# Substitutions in an antibody Fv against an Emticicia DUF2141 protein

Target, a DUF2141 domain-containing protein from Emticicia (residues unprefixed): MKKMLFLWLLSFGALAQQPVLKVKVSGFENTKGKLMLEVVNASQQPQSRMMVPIGNKLAMADILGLSPGQYSVRVYHDVNGNQKLDTNLIGIPKEPWGMSNNVKAVLGPPDFKESLFWLKEDKTIEIVLH

Starting Fv (heavy chain H: and light chain L:, each numbered sequentially): VH: EVQLVQSGAEVKKPGASVKVSCKASGYTFTSYLMHWVRQAPGQGLEWIGGINLWFGQTFYRRKFQGRVTMTADTSTSTVYMELSSLRSEDTAVYYCARQSFTEAGLEYWGQGTLVTVSS VL: DVQVTQSPSSLSASVGDRVTITCRSSESVNLEDGESALSWYLHKPGKAPQLLIYEISNLASGVPDRFSGSGSGTDFTLTISSLQPEDFATYYCQQSSPNLWTFGQGTKVEIK

Modelled complex:
Amino acid sequence: MKKMLFLWLLSFGALAQQPVLKVKVSGFENTKGKLMLEVVNASQQPQSRMMVPIGNKLAMADILGLSPGQYSVRVYHDVNGNQKLDTNLIGIPKEPWGMSNNVKAVLGPPDFKESLFWLKEDKTIEIVLH
Amino acid sequence: EVQLVQSGAEVKKPGASVKVSCKASGYTFTSYLMHWVRQAPGQGLEWIGGINLWFGQTFYRRKFQGRVTMTADTSTSTVYMELSSLRSEDTAVYYCARQSFTEAGLEYWGQGTLVTVSS
Amino acid sequence: DVQVTQSPSSLSASVGDRVTITCRSSESVNLEDGESALSWYLHKPGKAPQLLIYEISNLASGVPDRFSGSGSGTDFTLTISSLQPEDFATYYCQQSSPNLWTFGQGTKVEIK
């Protein structure tokens, strides 16, 4: 009678726990409109998209349902309410914007890979708008 | 040595969909915009739309809105354009083209993909 | 929507000729605010298009200086100062705005 086969089947249920990603966004010049927030994975596949209220020049969001892995968060302040990111011809946002790890657009668009972070457990990230 | 290599020719029936790929190499894939342009037989160049690869925003010519989807896979440095509800007038050579980093020009082009839509 | 119209639709010329192609855009082009631009392309059958001129008057990398672009507002010109055998092709102007890129209908330059 091989009792060991039944024990390994019970251990897989404990691996379903998903970390919570908390995002704090600051650097608002005003509180008009909404913050638009998107979470993507390392392949830029959308995972979550939200319109986040702005209160006291701060926006906060809890992102649920993410598996452990690499992600990037991008935000923009939709001041004019059109729910689109307005850019110049080379794709630099004309509205206040930010990305995880606070990457900057010095000589053009930033390298997306610099915005990636590991989510292994509950994590808070902070993004300051440009 | 920027290179854009597109998938091979496709033959489709009316009402089907086609998904054309464009694999990029020789540059930082996710720092640029990628555009799609087509040319039907006997016609001029026609811009379809594009994708901002670092911020994830797509933009489509109104004529194609609702029929076109542009996506990317950064793990393979590949952009995709899917066109649905195909008609005979969608028969064309489809090009991907990378926008220049500091200017509004399409400096690098794929070799083109012939899509033929016929009964 | 933006309309971009080229003139002429076709022309015949000989090697060594000076060739001028005009482009009119329904929207004004202003380079200084980063809102719009105008570019020129060369296209031969069986080949990918080639960028010639970007931002009205700048030569793209590797483009010979017999090509020049000029214009402002809504009216633009591509000039080939001395036509070469490899210049027989179709030429396109293209107006850019952030969410809409519009090609002209093309100008075919044929050997006389």

All structures and binding effects described here were inferred by computation rather than observed.

## Trial 1

H:W54L/L:G34V was predicted to be a downgrade to binding. In CDR-H2, H:Trp54 had lain against target Gly91, Ile92, Pro93, Trp97, Met99, Pro109 and Pro110, while L:Gly34 in CDR-L1 shared a backbone hydrogen bond with Leu89. The variant could not be placed reliably. Leucine probably could not cover the broad hydrophobic patch spanned by the indole, although the two effects were not separated.

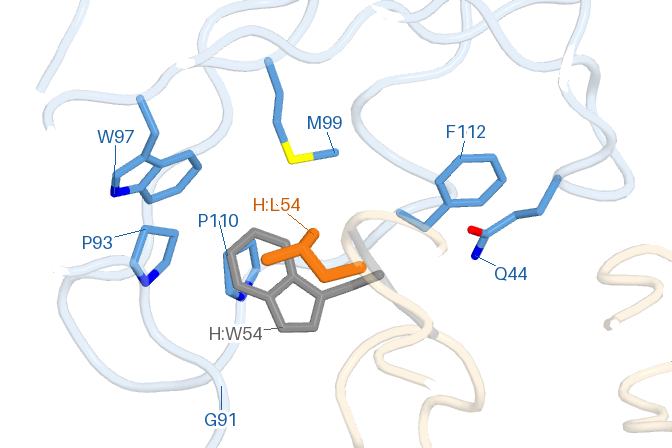
H:W54L, with the old side chain gray, the new one orange and target residues, including Pro93, Trp97 and Met99, blue. Only one of the repeated predictions is pictured each time, with dashes for its possible hydrogen bonds; the text goes by what most predictions agree on, which may be fewer bonds.

## Trial 2

The H:A104F/L:P98L variant was modelled to bind far less tightly than the current lead. H:Ala104 (CDR-H3) and L:Pro98 (CDR-L3) had both rested against target Leu89, with the proline also covering Thr87 and Asn88. No dependable binding geometry emerged; larger side chains may have crowded this target loop.

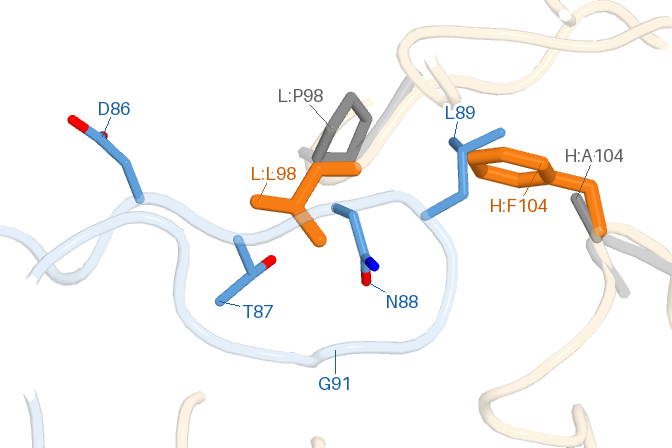
H:A104F/L:P98L laid onto the earlier design's pose, near target Thr87, Asn88 and Leu89.

## Trial 3

With H:L53V/H:G56A applied, predicted binding was reduced. The H:Leu53 backbone had hydrogen-bonded to target Gln44, and H:Gly56 had grazed Gln44 and Arg74. The variant's placement was uncertain, but adding a β-branched residue or removing a flexible glycine could have distorted CDR-H2.

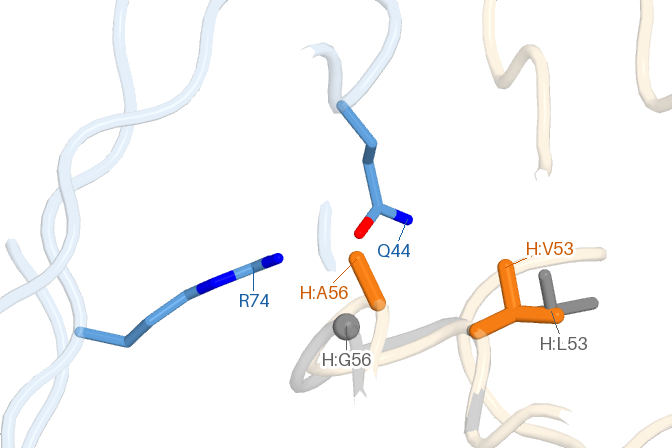
H:L53V/H:G56A laid onto the earlier design's pose, beside target Gln44 and Arg74.

## Trial 4

H:E103Y/L:N99D amounted to a computed upgrade to binding, and both substitutions were carried forward. In CDR-L3, L:Asn99 had lacked a stable partner, whereas L:Asp99 formed a salt bridge with target Lys84. In CDR-H3, H:Tyr103 only brushed Ile90, as the glutamate had. The new charge pair was a plausible contributor, but its effect was not isolated.

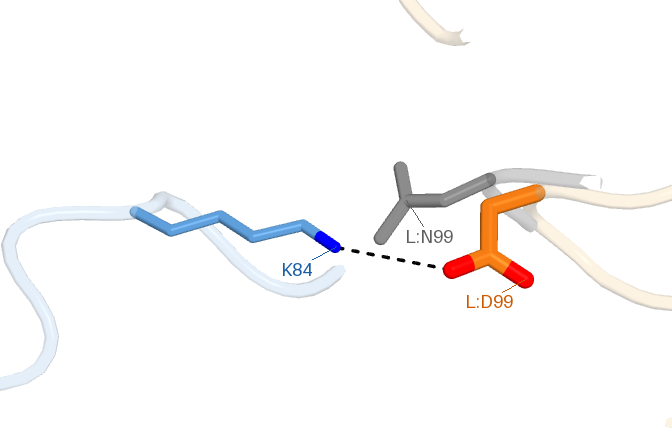
L:N99D with target Lys84.

## Trial 5

The complex with the L:G34V/L:P98Q variant was predicted to be weaker than that with the current lead. L:Gly34 now made only marginal contacts, and valine there added a backbone hydrogen bond to target Leu89 and packing against Ile90. L:Ser96 also gained contact with Leu89. However, L:Gln98 replaced the proline's close fit on Thr87, Asn88 and Leu89 with glancing contacts, a loss that may have outweighed those gains.

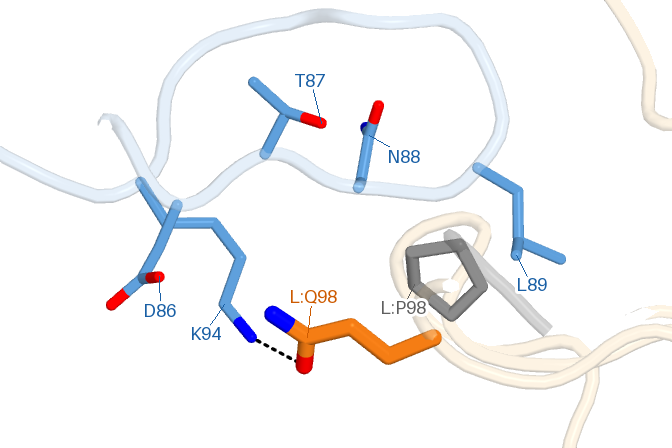
L:P98Q with target Asp86, Thr87, Asn88, Leu89 and Lys94.

## Trial 6

With H:T30V/L:P98R in place, binding was expected to decline. H:Thr30 in CDR-H1 had hydrogen-bonded to target Asp111 and the Phe112 backbone, and packed against Phe112. Valine, which lacks the hydroxyl, met Gln44 instead. L:Arg98 retained packing only with Thr87 and brought a positive charge close to Lys94. Both the lost hydrogen bonds and the repulsion could have contributed.

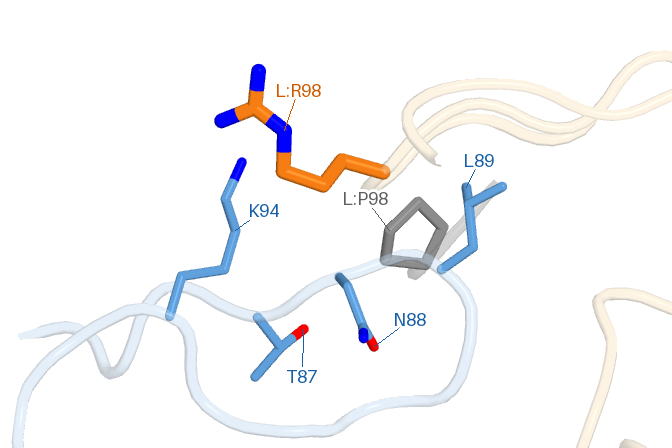
L:P98R with target Thr87, Asn88, Leu89 and Lys94.

## Trial 7

H:S31W/H:F55K represented a large predicted downgrade. H:Ser31 in CDR-H1 had hydrogen-bonded to the backbone of target Pro110, and H:Phe55 in CDR-H2 had nestled among Arg74, Tyr76, Leu85 and Trp97. No reliable complex was obtained. Lysine was probably ill suited to a largely hydrophobic site bordered by arginine, and tryptophan may have been too bulky to replace serine.

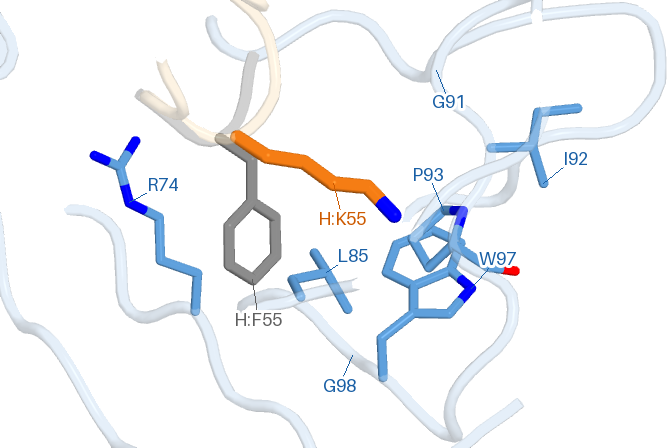
H:F55K laid onto the earlier design's pose, near target Arg74, Leu85, Pro93 and Trp97.

## Trial 8

The H:T102I/L:A37S variant was computed to bind more tightly than the current lead and replaced it. Before and after, position H:102 in CDR-H3 lightly touched target Ile90 and Leu107, and position L:37 in CDR-L1 skimmed Leu89. These contacts did not explain the gain.

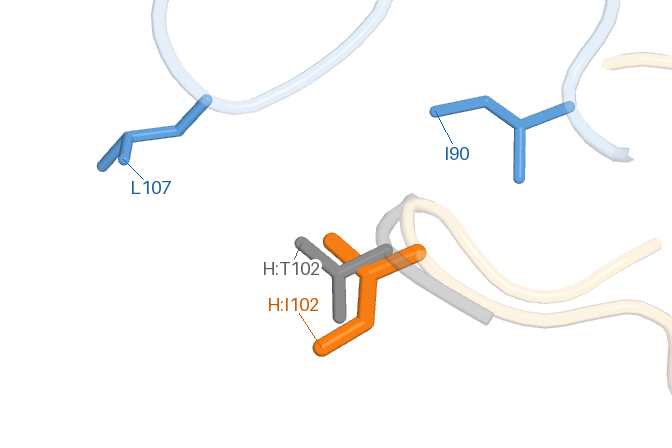
H:T102I with target Ile90 and Leu107.

## Trial 9

With H:G56H/H:Y103A applied, modelled binding was greatly reduced. Both positions kept their faint contacts, H:56 with target Gln44 and Arg74, and H:103 with Ile90. Elsewhere, H:Trp54 lost its packing against Gly91 and Ile92, and H:Phe55 against Pro93. Replacing the glycine may have displaced these neighbouring aromatics, although removal of the tyrosine could also have mattered.

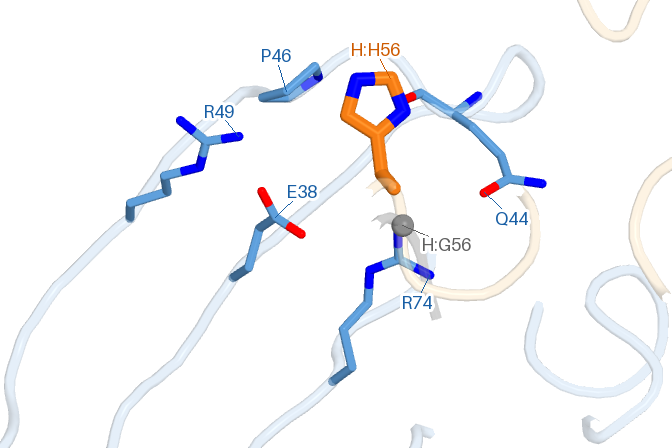
H:G56H with target Glu38, Gln44, Pro46, Arg49 and Arg74.

## Trial 10

H:W54Y/H:Q57L was a downgrade in predicted binding. Within CDR-H2, H:Leu57 contacted target Leu85 as the glutamine had. H:Tyr54 kept Met99 and Pro110 and gained Phe112 and a backbone hydrogen bond to Arg74, but gave up Gly91, Ile92, Pro93, Trp97 and Pro109. The H:Ser31 hydrogen bond also disappeared. The smaller ring seemed unable to bridge the patch as tryptophan did.

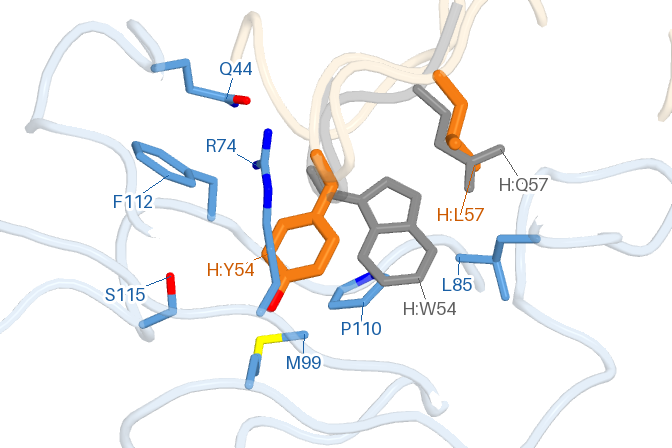
H:W54Y/H:Q57L near target Arg74, Leu85, Met99, Pro110 and Phe112.

## Trial 11

The H:F101Y/H:I102T variant formed a tighter predicted complex and became the current lead, undoing the earlier H:T102I. In CDR-H3, H:Tyr101 preserved the phenylalanine's packing against target Gly108 and Pro109, extended it to Leu107 and hydrogen-bonded to the Pro109 backbone. Position H:102 remained peripheral. The added hydroxyl plausibly helped offset lost contacts of H:Trp54 with Gly91 and H:Phe55 with Pro93, though neither substitution was tested alone.

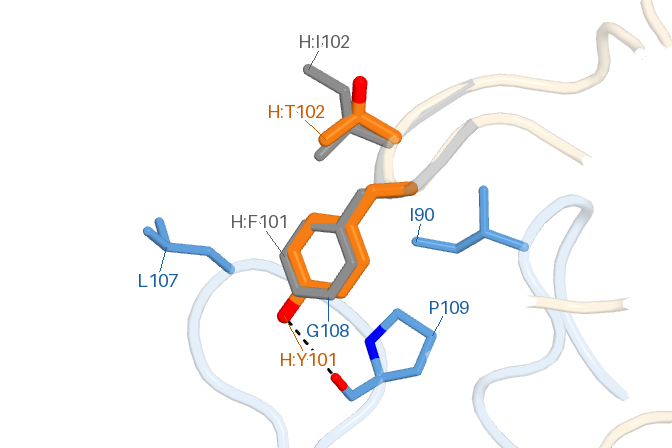
H:F101Y/H:I102T with target Ile90, Leu107, Gly108 and Pro109.

## Trial 12

With H:Y101A/H:Y103T introduced, computed binding was reduced. H:Ala101 lost the tyrosine's hydrogen bond and its packing along target Leu107 to Pro109, while H:Thr103 stayed at the edge of Ile90. H:Thr28, H:Ser31 and H:Leu33 also lost contacts. New hydrogen bonds from H:Gln57 to Leu85 and L:Gly34 to Leu89 apparently did not compensate.

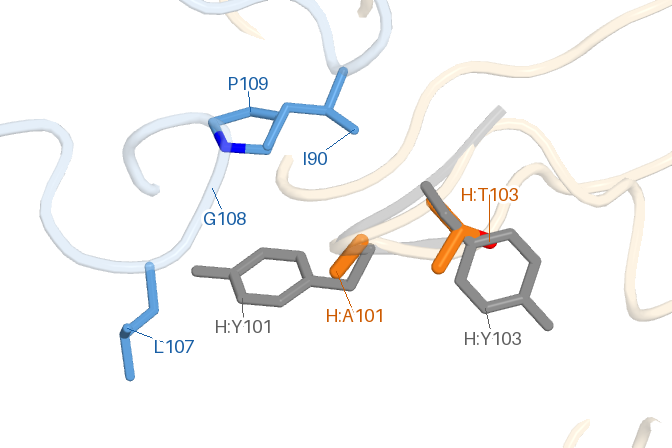
H:Y101A/H:Y103T with target Ile90, Leu107, Gly108 and Pro109.

## Trial 13

H:L53K/L:S97T was predicted to be roughly neutral for binding and was not retained. H:Lys53 kept the hydrogen bond to target Gln44, which ran through the binder's backbone and so presumably did not require leucine. L:Thr97 in CDR-L3 made as little contact with Leu89 as the serine had. H:Phe55 regained Pro93 without evident benefit.

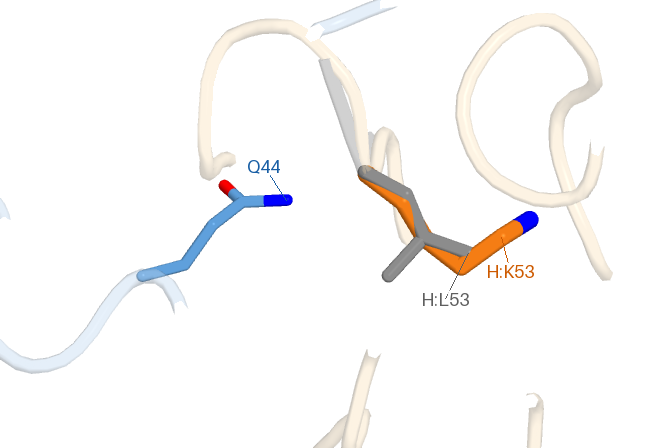
H:L53K with target Gln44.

## Trial 14

The H:Y101S/L:S97D variant was expected to bind less tightly than the current lead. H:Ser101 only grazed target Ile90, Gly108 and Pro109 and lacked the tyrosine's hydrogen bond, suggesting that a hydroxyl needed the ring's reach. L:Asp97 remained marginal to Leu89, where its charge may also have been unfavourable.

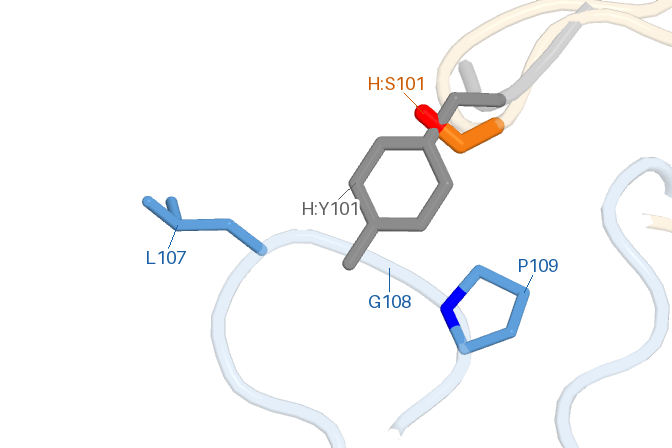
H:Y101S with target Leu107, Gly108 and Pro109.

## Trial 15

With H:Y103L/L:S37A applied, predicted binding fell. The light contacts of H:103 with target Ile90 and L:37 with Leu89 persisted. In CDR-H1, however, H:Thr30 lost its hydrogen bond to Asp111, H:Ser31 its bond to Pro110, and H:Leu33 its packing against Ile90, while H:Gln57 in CDR-H2 gained a bond to Leu85. One or both of the replaced residues may have supported the interface indirectly.

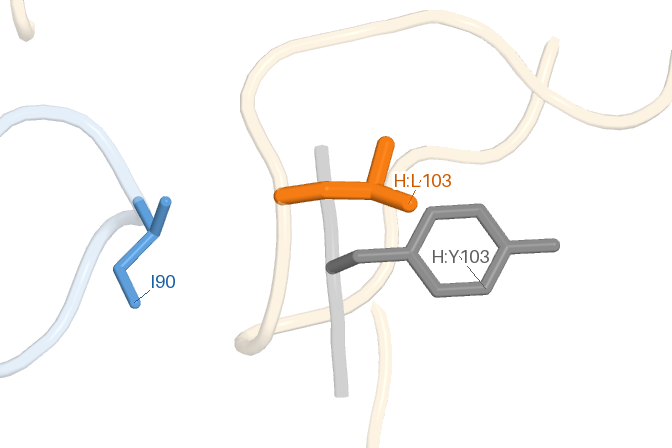
H:Y103L with target Ile90.

## Final design and target preferences

The best design came from trial 11: VH: EVQLVQSGAEVKKPGASVKVSCKASGYTFTSYLMHWVRQAPGQGLEWIGGINLWFGQTFYRRKFQGRVTMTADTSTSTVYMELSSLRSEDTAVYYCARQSYTYAGLEYWGQGTLVTVSS VL: DVQVTQSPSSLSASVGDRVTITCRSSESVNLEDGESSLSWYLHKPGKAPQLLIYEISNLASGVPDRFSGSGSGTDFTLTISSLQPEDFATYYCQQSSPDLWTFGQGTKVEIK

It carried H:F101Y/H:E103Y/L:A37S/L:N99D and was predicted to bind far better than the starting Fv, with moderate confidence in the modelled interface.

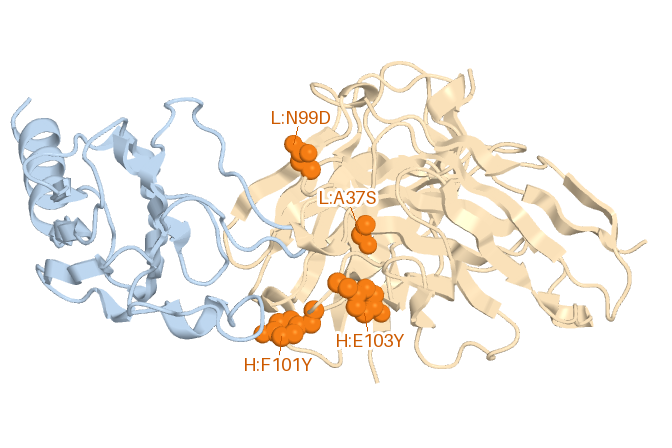
The final complex, with the target pale blue, the binder pale orange and side chains that differ from the start as orange spheres.

The predictions favoured large aromatics on the target's hydrophobic surface: H:Trp54 across Ile92, Pro93, Trp97 and Met99, H:Phe55 between Arg74 and Leu85, and H:Tyr101 along Leu107 to Pro109, where it also reached the backbone. Compact H:Ala104 and L:Pro98 suited the Leu89 loop, and the small hydroxyl-bearing H:Thr30 and H:Ser31 suited Pro110 to Phe112. H:Asn52 and H:Gln99 hydrogen-bonded to the target backbone and L:Glu35 paired with Lys94, but these were never varied.

H:Tyr103, L:Ser37 and L:Asp99 accompanied predicted gains for less certain reasons, and the Lys84 salt bridge was not among the final design's main contacts. Because substitutions came in pairs, individual preferences remained inferences. The predictions disfavoured variants that shrank the central aromatics, enlarged H:Ala104 or L:Pro98, replaced H:Gly56 or L:Gly34, or put a positive charge at H:55 or L:98, near target Arg74 and Lys94 respectively.